Side-chain swaps in a minibinder against a bacterial adhesin

The target was a bacterial adhesin, or possibly one domain of it: MSNDGWKHVVKEHFSSKNKSQFTITQDELKSLLQSNDIVKTPVTRTLDSADGIRYVREIDVGYNIGIDKFNNFQPTSIMTILTDKYGNLVTTFPGVIK

The starting design was a helical minibinder of 86 residues: SEEEEARLLFQDTISIARLIVSQVETASEESVRNFRRNFALLFESLRDDRREATPAERAAIAEAESRLRYYFARFLLRLAERRRRQ

Computed backbone of the complex, before any changes:
Amino acid sequence: MSNDGWKHVVKEHFSSKNKSQFTITQDELKSLLQSNDIVKTPVTRTLDSADGIRYVREIDVGYNIGIDKFNNFQPTSIMTILTDKYGNLVTTFPGVIK
Amino acid sequence: SEEEEARLLFQDTISIARLIVSQVETASEESVRNFRRNFALLFESLRDDRREATPAERAAIAEAESRLRYYFARFLLRLAERRRRQ
Repeated sequence: MSNDGWKHVVKEHFSSKNKSQFTITQDELKSLLQSNDIVKTPVTRTLDSADGIRYVREIDVGYNIGIDKFNNFQPTSIMTILTDKYGNLVTTFPGVIK
Repeated sequence: SEEEEARLLFQDTISIARLIVSQVETASEESVRNFRRNFALLFESLRDDRREATPAERAAIAEAESRLRYYFARFLLRLAERRRRQ
């Protein structure tokens, strides 16, 4: 798990900012991200641009893990995870963009 | 670097914009309406972040806003193409 990606997630999604926020602990999120579930989860889509490739995964954790700003801060059990081609965490947040 | 660290702060904004643009062709009409609102929320987020930003963060926010405007233009273009085919 990338140190830079993790720092971003903590600063933005474990905060009082007006953004999507995780409601599980940082340790629990680390455990989820370090599990084999990420590797086993099929890539939902690939984003290809000048900023580099991003692999997008959408995982239903099965219990409430945060609130989704893009759905009126409603609770969600789904998280979106973006990694680069080396598997480094780029970002993760509660919810999906639909 | 300090500039690189500042750019990391806005990865969500750009990542979400890219996610939206990637879906425009196949999304439901409800999702398309949500996407318009989501872009408004992304611009709002950058404005919120700017109010207490350091100089490095202000430069990164300006760059992110420029890129967000680019992706919003891409969104509008793809939406227009979709409407033409309907």

The site included a target helix bearing D4, H8 and K11, strands bearing R45, L47, V56, T91 and F93, and loops bearing K19, S49, D51, K69, F70, I97 and K98. The binder met it mainly with its first two helices. All structures and changes in binding described here were computed, and none was measured. Each variant was built on the best design so far and compared with it, and swaps always refer to binder residues.

The first variant combined L9F and D49K. L9 had rested against the target's K11, while D49 had formed a salt bridge with the target's K19, close to the like charge of its E12. The pair was expected to hurt binding. No reliable bound structure emerged, so new contacts could not be read, though a lysine at 49 would presumably repel K19.

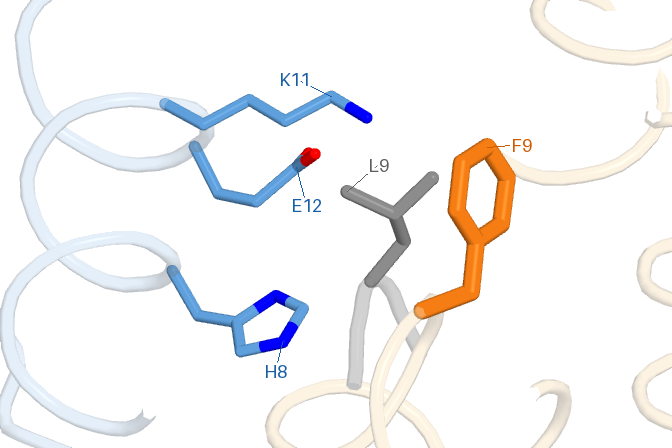
L9F beside the target's H8, K11 and E12, with the old side chain gray, the new one orange and target residues blue. Throughout, dashed lines are the polar contacts of just the one model drawn; the text goes by what most predictions agree on, which may be fewer bonds.

Next came Q11Y and I14R. Q11 had grazed the target's H8 and V90, and I14 its D51. The prediction was that these swaps would hurt badly. This variant could not be placed with confidence either. Both new side chains were larger, so crowding was a possible cause.

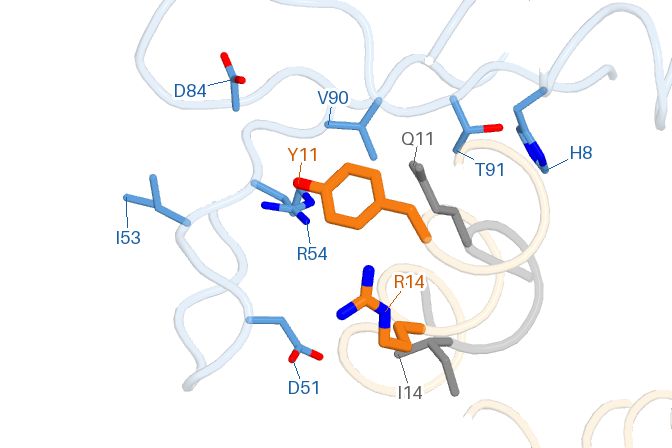
Q11Y and I14R laid onto the earlier design's pose, near the target's H8, D51, R54 and V90.

L9M and I20N replaced the leucine against the target's K11 and an isoleucine against its I97. Together they were expected to hurt, and the binding pose was uncertain. A polar asparagine would plausibly be a poor partner for I97, but methionine's part could not be separated out.

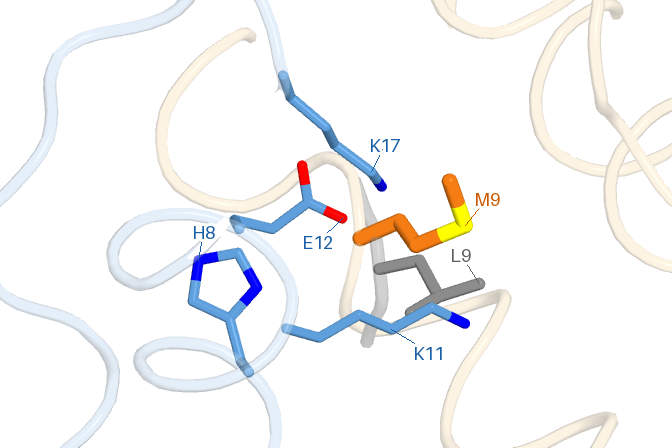
L9M with the target's H8, K11, E12 and K17.

Another variant carried L19I and Y71H. L19 had packed against the target's L47 and V56, and Y71 had only brushed its S49 and D51. This combination was expected to help. I19 lay against V56 and I97, H71 made no lasting contact, and the binder's Q23 gained a hydrogen bond to the target's R45. Isoleucine branches nearer the backbone than leucine, which may have suited this hydrophobic patch, although H71 could also have contributed. Both swaps were kept.

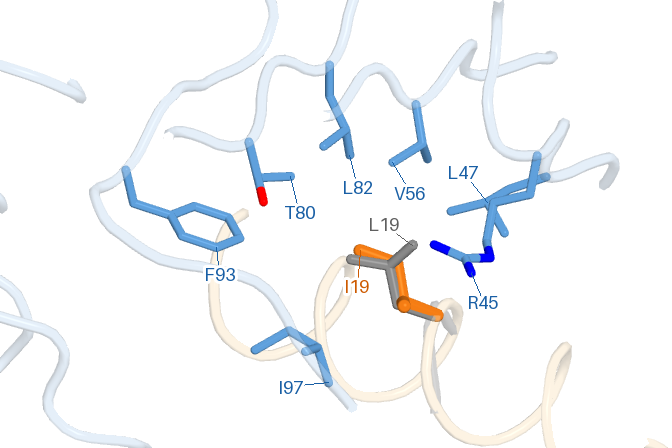
L19I among the target's R45, L47, V56 and I97.

I16A was paired with D49S. I16 had sat against the target's F70, F93 and I97, and D49 had bridged to its K19. Predicted binding suffered. A16 hardly reached F70 and I97, and S49 of the binder left the interface. The binder's D12 picked up a bridge to K19 but lost its hydrogen bonds to the target's H8 and T91. Alanine probably left the aromatic patch underfilled.

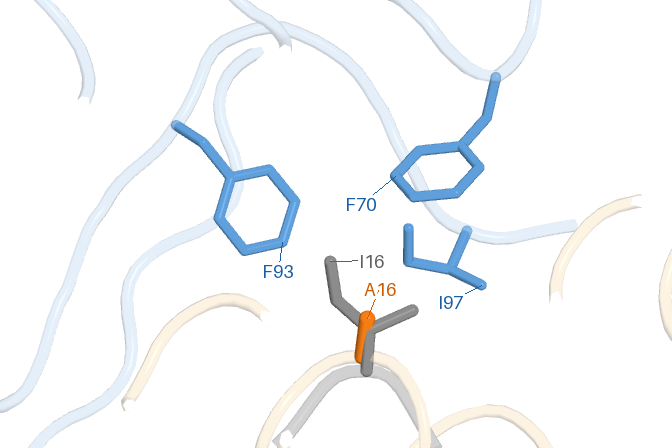
I16A facing the target's F70, F93 and I97.

Q11I and I16P changed the glutamine lying against the target's V90 and the isoleucine on that aromatic patch. They were expected to hurt severely. I11 still touched V90, but P16 retained only I97, and the binder's L8 and D12 lost hydrogen bonds to the target. Proline lacks the backbone NH that a helix needs, making it the likelier culprit.

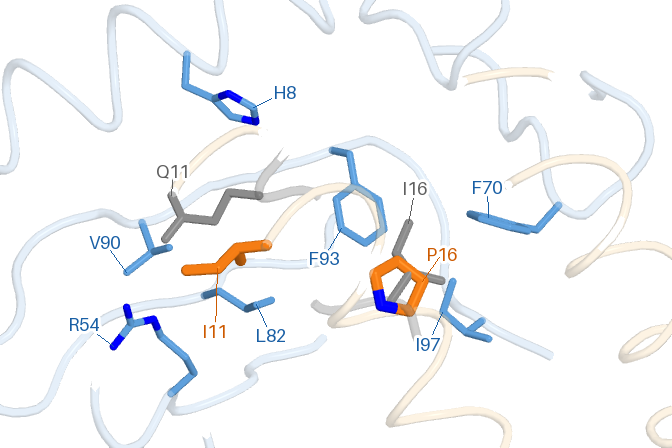
I16P and Q11I with the target's H8, V90, F70, F93 and I97.

The following swaps were R18E and S45D. R18 had packed on the target's L47 and hydrogen-bonded to its backbone and to S49, but lay near the positive R54. The binder's S45 had skimmed the target's K19 and K69. The modelled effect was to help binding. E18 packed against L47 and S49 and kept the hydrogen bond to S49, while D45 touched K19 and formed a salt bridge with K69. Both acids appeared to suit their positive surroundings, and both were carried forward.

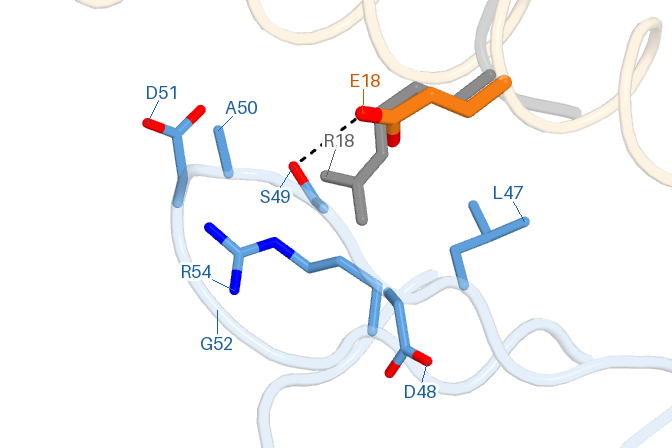
R18E near the target's L47, S49, D51 and R54.

I19E came with D45Q. In the best design so far, I19 nestled among the target's R45, L47, V56 and I97, and D45 bridged to its K69. These swaps were expected to hurt a great deal. E19 lost L47 and V56, Q45 offered K69 only a hydrogen bond, and the binder's Q23 lost its bond to the backbone of I97. Putting a charge on a hydrophobic patch while removing one beside lysines probably cost on both sides.

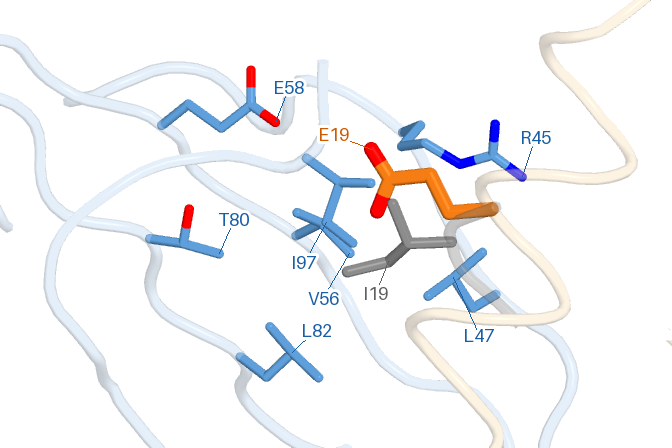
I19E with the target's R45, L47, V56 and I97.

I19L and Q23E altered the same isoleucine and the glutamine that lay along the target's R45 and bonded to the backbone of its I97. The result was predicted to hurt. L19 touched R45 and L47 but not V56 or I97. E23 gained a salt bridge with R45 and gave up the backbone bond. Glutamate lacks glutamine's hydrogen-bond donor, and its new charge pair apparently did not make up for the losses.

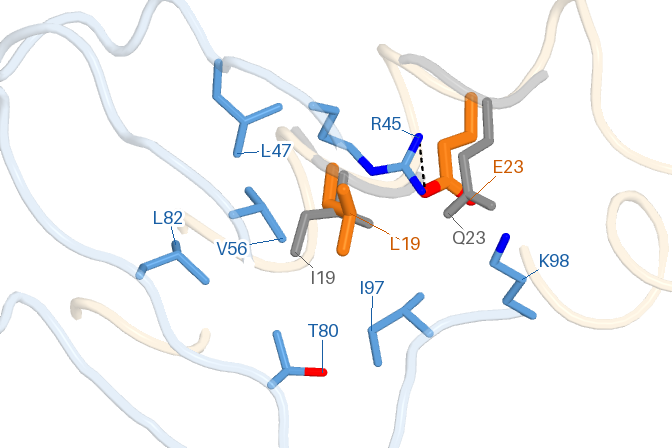
I19L and Q23E near the target's R45, L47, V56 and I97.

In the variant with L8V and R67L, the old leucine had touched the target's D4 and made a backbone hydrogen bond with H8, and the arginine had bridged to its D51. Expected binding was essentially unchanged. V8 kept the hydrogen bond and packed on H8, while L67 had no steady partner. The D51 bridge seemed to be worth little, unless valine offset its loss.

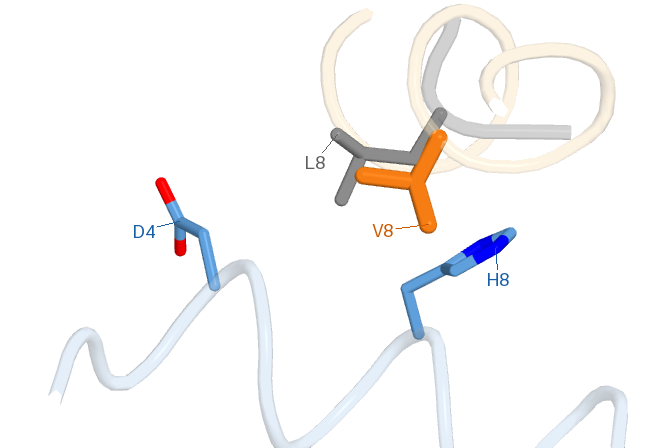
L8V beside the target's D4 and H8.

E18P and I20V replaced the glutamate on the target's L47 and S49 and the isoleucine on its I97. The computation suggested they would hurt greatly. P18 and V20 scarcely reached L47 and I97, respectively, and the hydrogen bond to S49 disappeared. Proline probably strained the first helix, and valine looked too short.

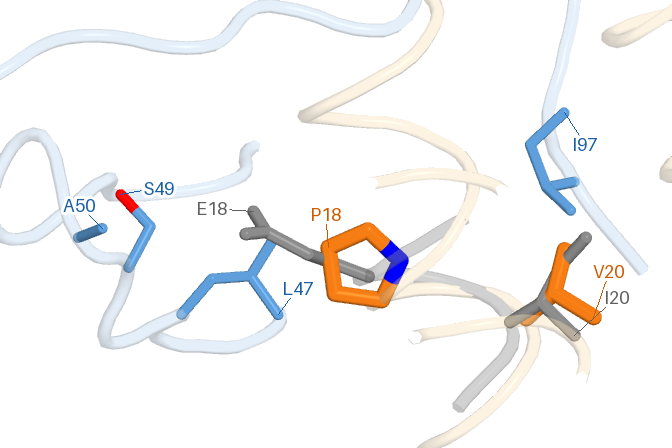
E18P and I20V with the target's L47, S49, A50 and I97.

S31D was tried with D45E. S31 had lightly touched the target's K98, and D45 had engaged its K19 and K69. This pairing was expected to hurt. D31 found no stable contact. E45 still bridged to K69, but the binder's neighboring E44 lost its own bridge to that lysine, suggesting that the longer acid displaced a useful interaction.

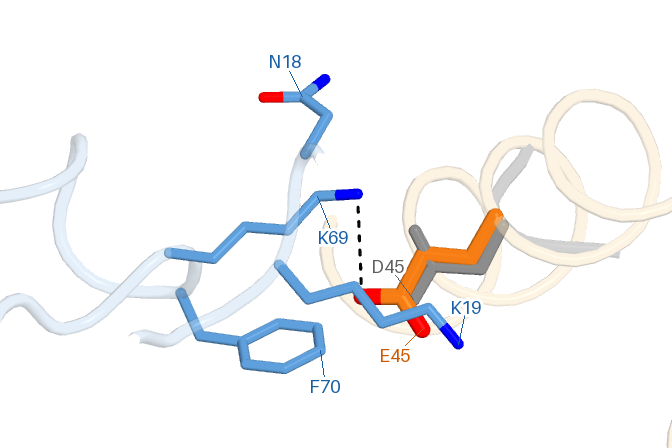
D45E near the target's N18, K19, K69 and F70.

D45E appeared again with I19V, changing the aspartate at the target's K69 and the isoleucine among its R45, L47, V56 and I97. Here the swaps were expected to hurt heavily. The binder's E44 again lost its bridge, and V19 no longer reached V56. The larger setback than with S31D hinted that shortening residue 19 by one carbon was costly.

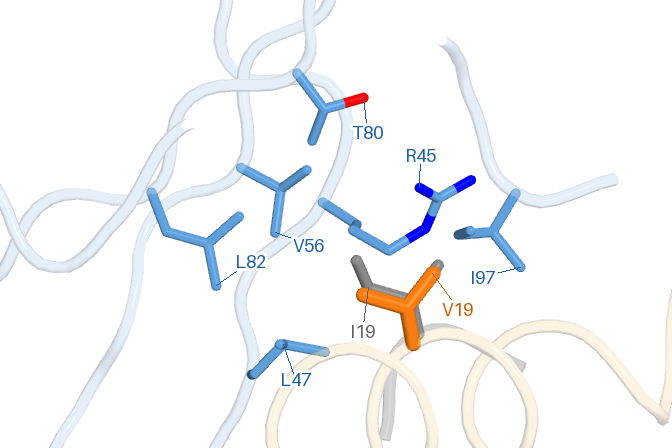
I19V among the target's R45, L47, V56 and I97.

Q23N and L42N put asparagines in place of the glutamine spanning the target's R45 and I97 and a leucine against its F70. Predicted binding fell sharply. N23 hydrogen-bonded to R45 but missed the I97 backbone, N42 had little contact with F70, and the binder's E44 lost its bridge to K69. Asparagine was probably too short at 23 and too polar at 42.

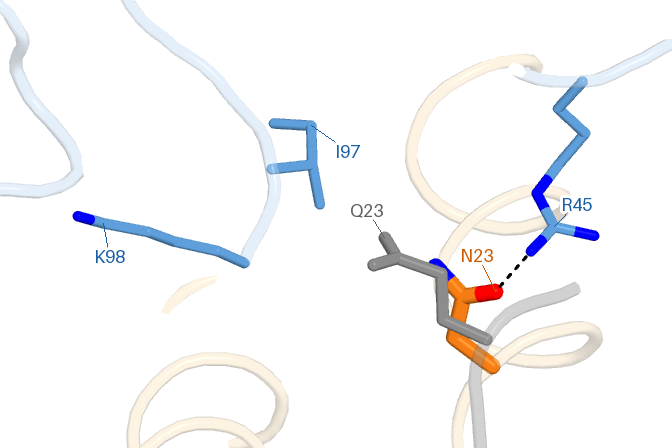
Q23N with the target's R45, I97 and K98.

F35Y was combined with L41N. F35 had leaned on the target's I97 and K98, and L41 on its K69 and F70. The swaps were expected to hurt. Y35 added a hydrogen bond to the K98 backbone but left I97, and N41 left F70. The binder's I19 and I20 also lost packing on V56 and I97, respectively. The added polar contact apparently did not repay the lost hydrophobic ones.

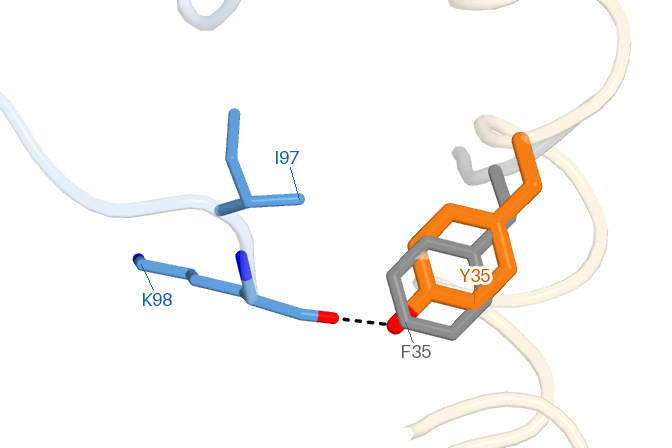
F35Y beside the target's I97 and K98.

Then came E4R and Q11I. E4 had no consistent target contact, and Q11 only grazed the target's H8 and V90. These were expected to help. R4 formed a salt bridge with the target's D4, and I11 packed against its H8 and T91. Complementary charge and closer packing could each have contributed, and both swaps were retained. Q11I had earlier fared badly alongside I16P, which strengthened the suspicion that proline was responsible then.

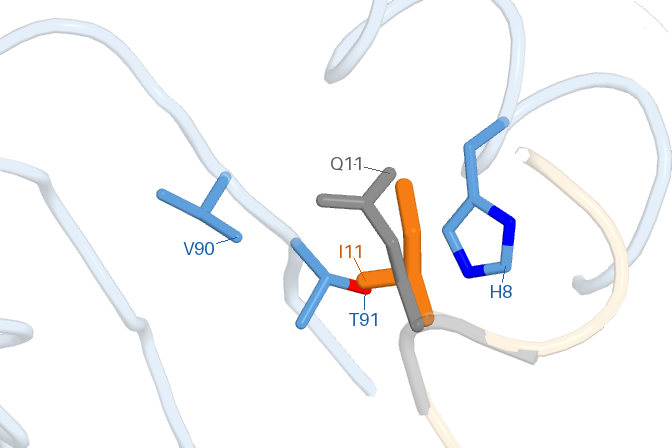
Q11I with the target's H8, V90 and T91.

E18S and F35W changed the glutamate on the target's L47 and S49 and the phenylalanine on its K98. The modelled effect was to hurt. S18 kept L47 but lost the hydrogen bond to the target's S49, while W35 packed on K98 and bonded to its backbone. Serine may have lacked the reach and charge of glutamate, though the bulkier ring could share the blame.

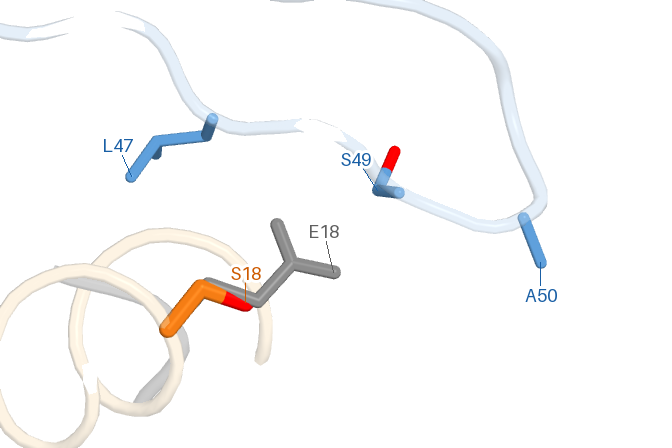
E18S near the target's L47, S49 and A50.

E5K and L8M replaced a glutamate that just brushed the target's K7 and the leucine at its D4 and H8. Neither help nor harm was clearly predicted. K5 had no steady contact and M8 touched D4 and H8 only lightly, while the binder's R7 gained a salt bridge with the target's D51. Positions 5 and 8 seemed tolerant, though losses and gains may have cancelled.

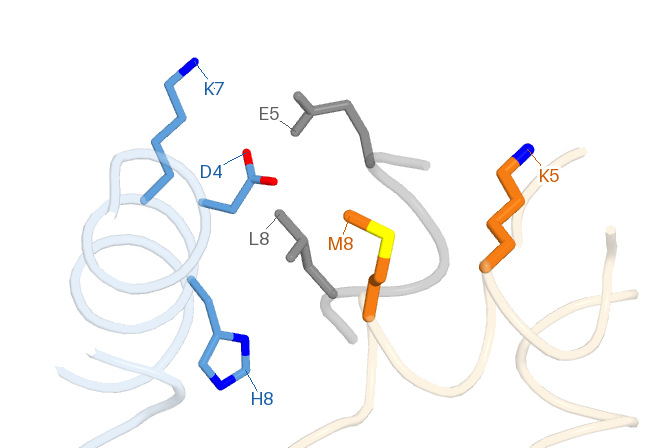
L8M and E5K with the target's D4, K7 and H8.

The best design overall carried E4R, Q11I, R18E, L19I, S45D and Y71H. It was predicted to bind far better than the start, with a confidently modelled interface: SEEREARLLFIDTISIAEIIVSQVETASEESVRNFRRNFALLFEDLRDDRREATPAERAAIAEAESRLRYHFARFLLRLAERRRRQ

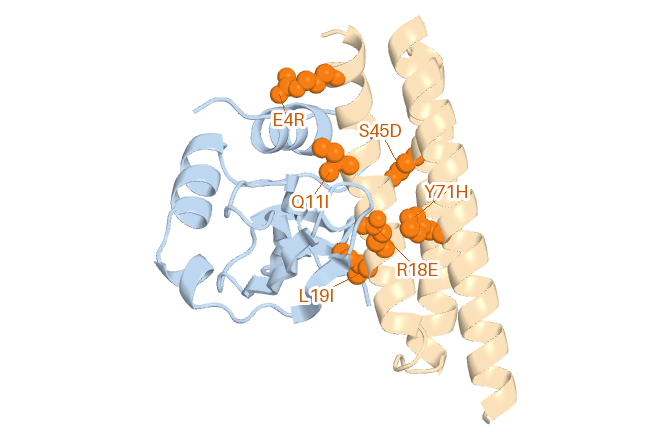
The final complex, with the target pale blue, the binder pale orange and side chains that differ from the start as orange spheres.

Because swaps came in pairs, preferences at single positions remained inferences. The predictions favored a hydrophobic center of well-fitted side chains: binder I16 on the target's F70, F93 and I97, I19 on L47, V56 and I97, I20 on I97, and L41 and L42 on F70. Nearby they favored binder I11 against H8 and T91, F35 against K98, and Q23 reaching both R45 and the backbone of I97. The binder's D12, never swapped, hydrogen-bonded to the target's H8, H13 and T91.

Around that center, the predictions favored matching the target's charges: arginine at binder position 4 for D4, glutamate at 18 by S49 and R54, a short aspartate at 45 sharing K69 with binder E44, and aspartate at 49 for K19. Binder positions 5, 8 and 67 looked more forgiving. The predictions disfavored proline in the first helix, smaller or polar residues on the hydrophobic patches, and giving up packing to gain a hydrogen bond or salt bridge.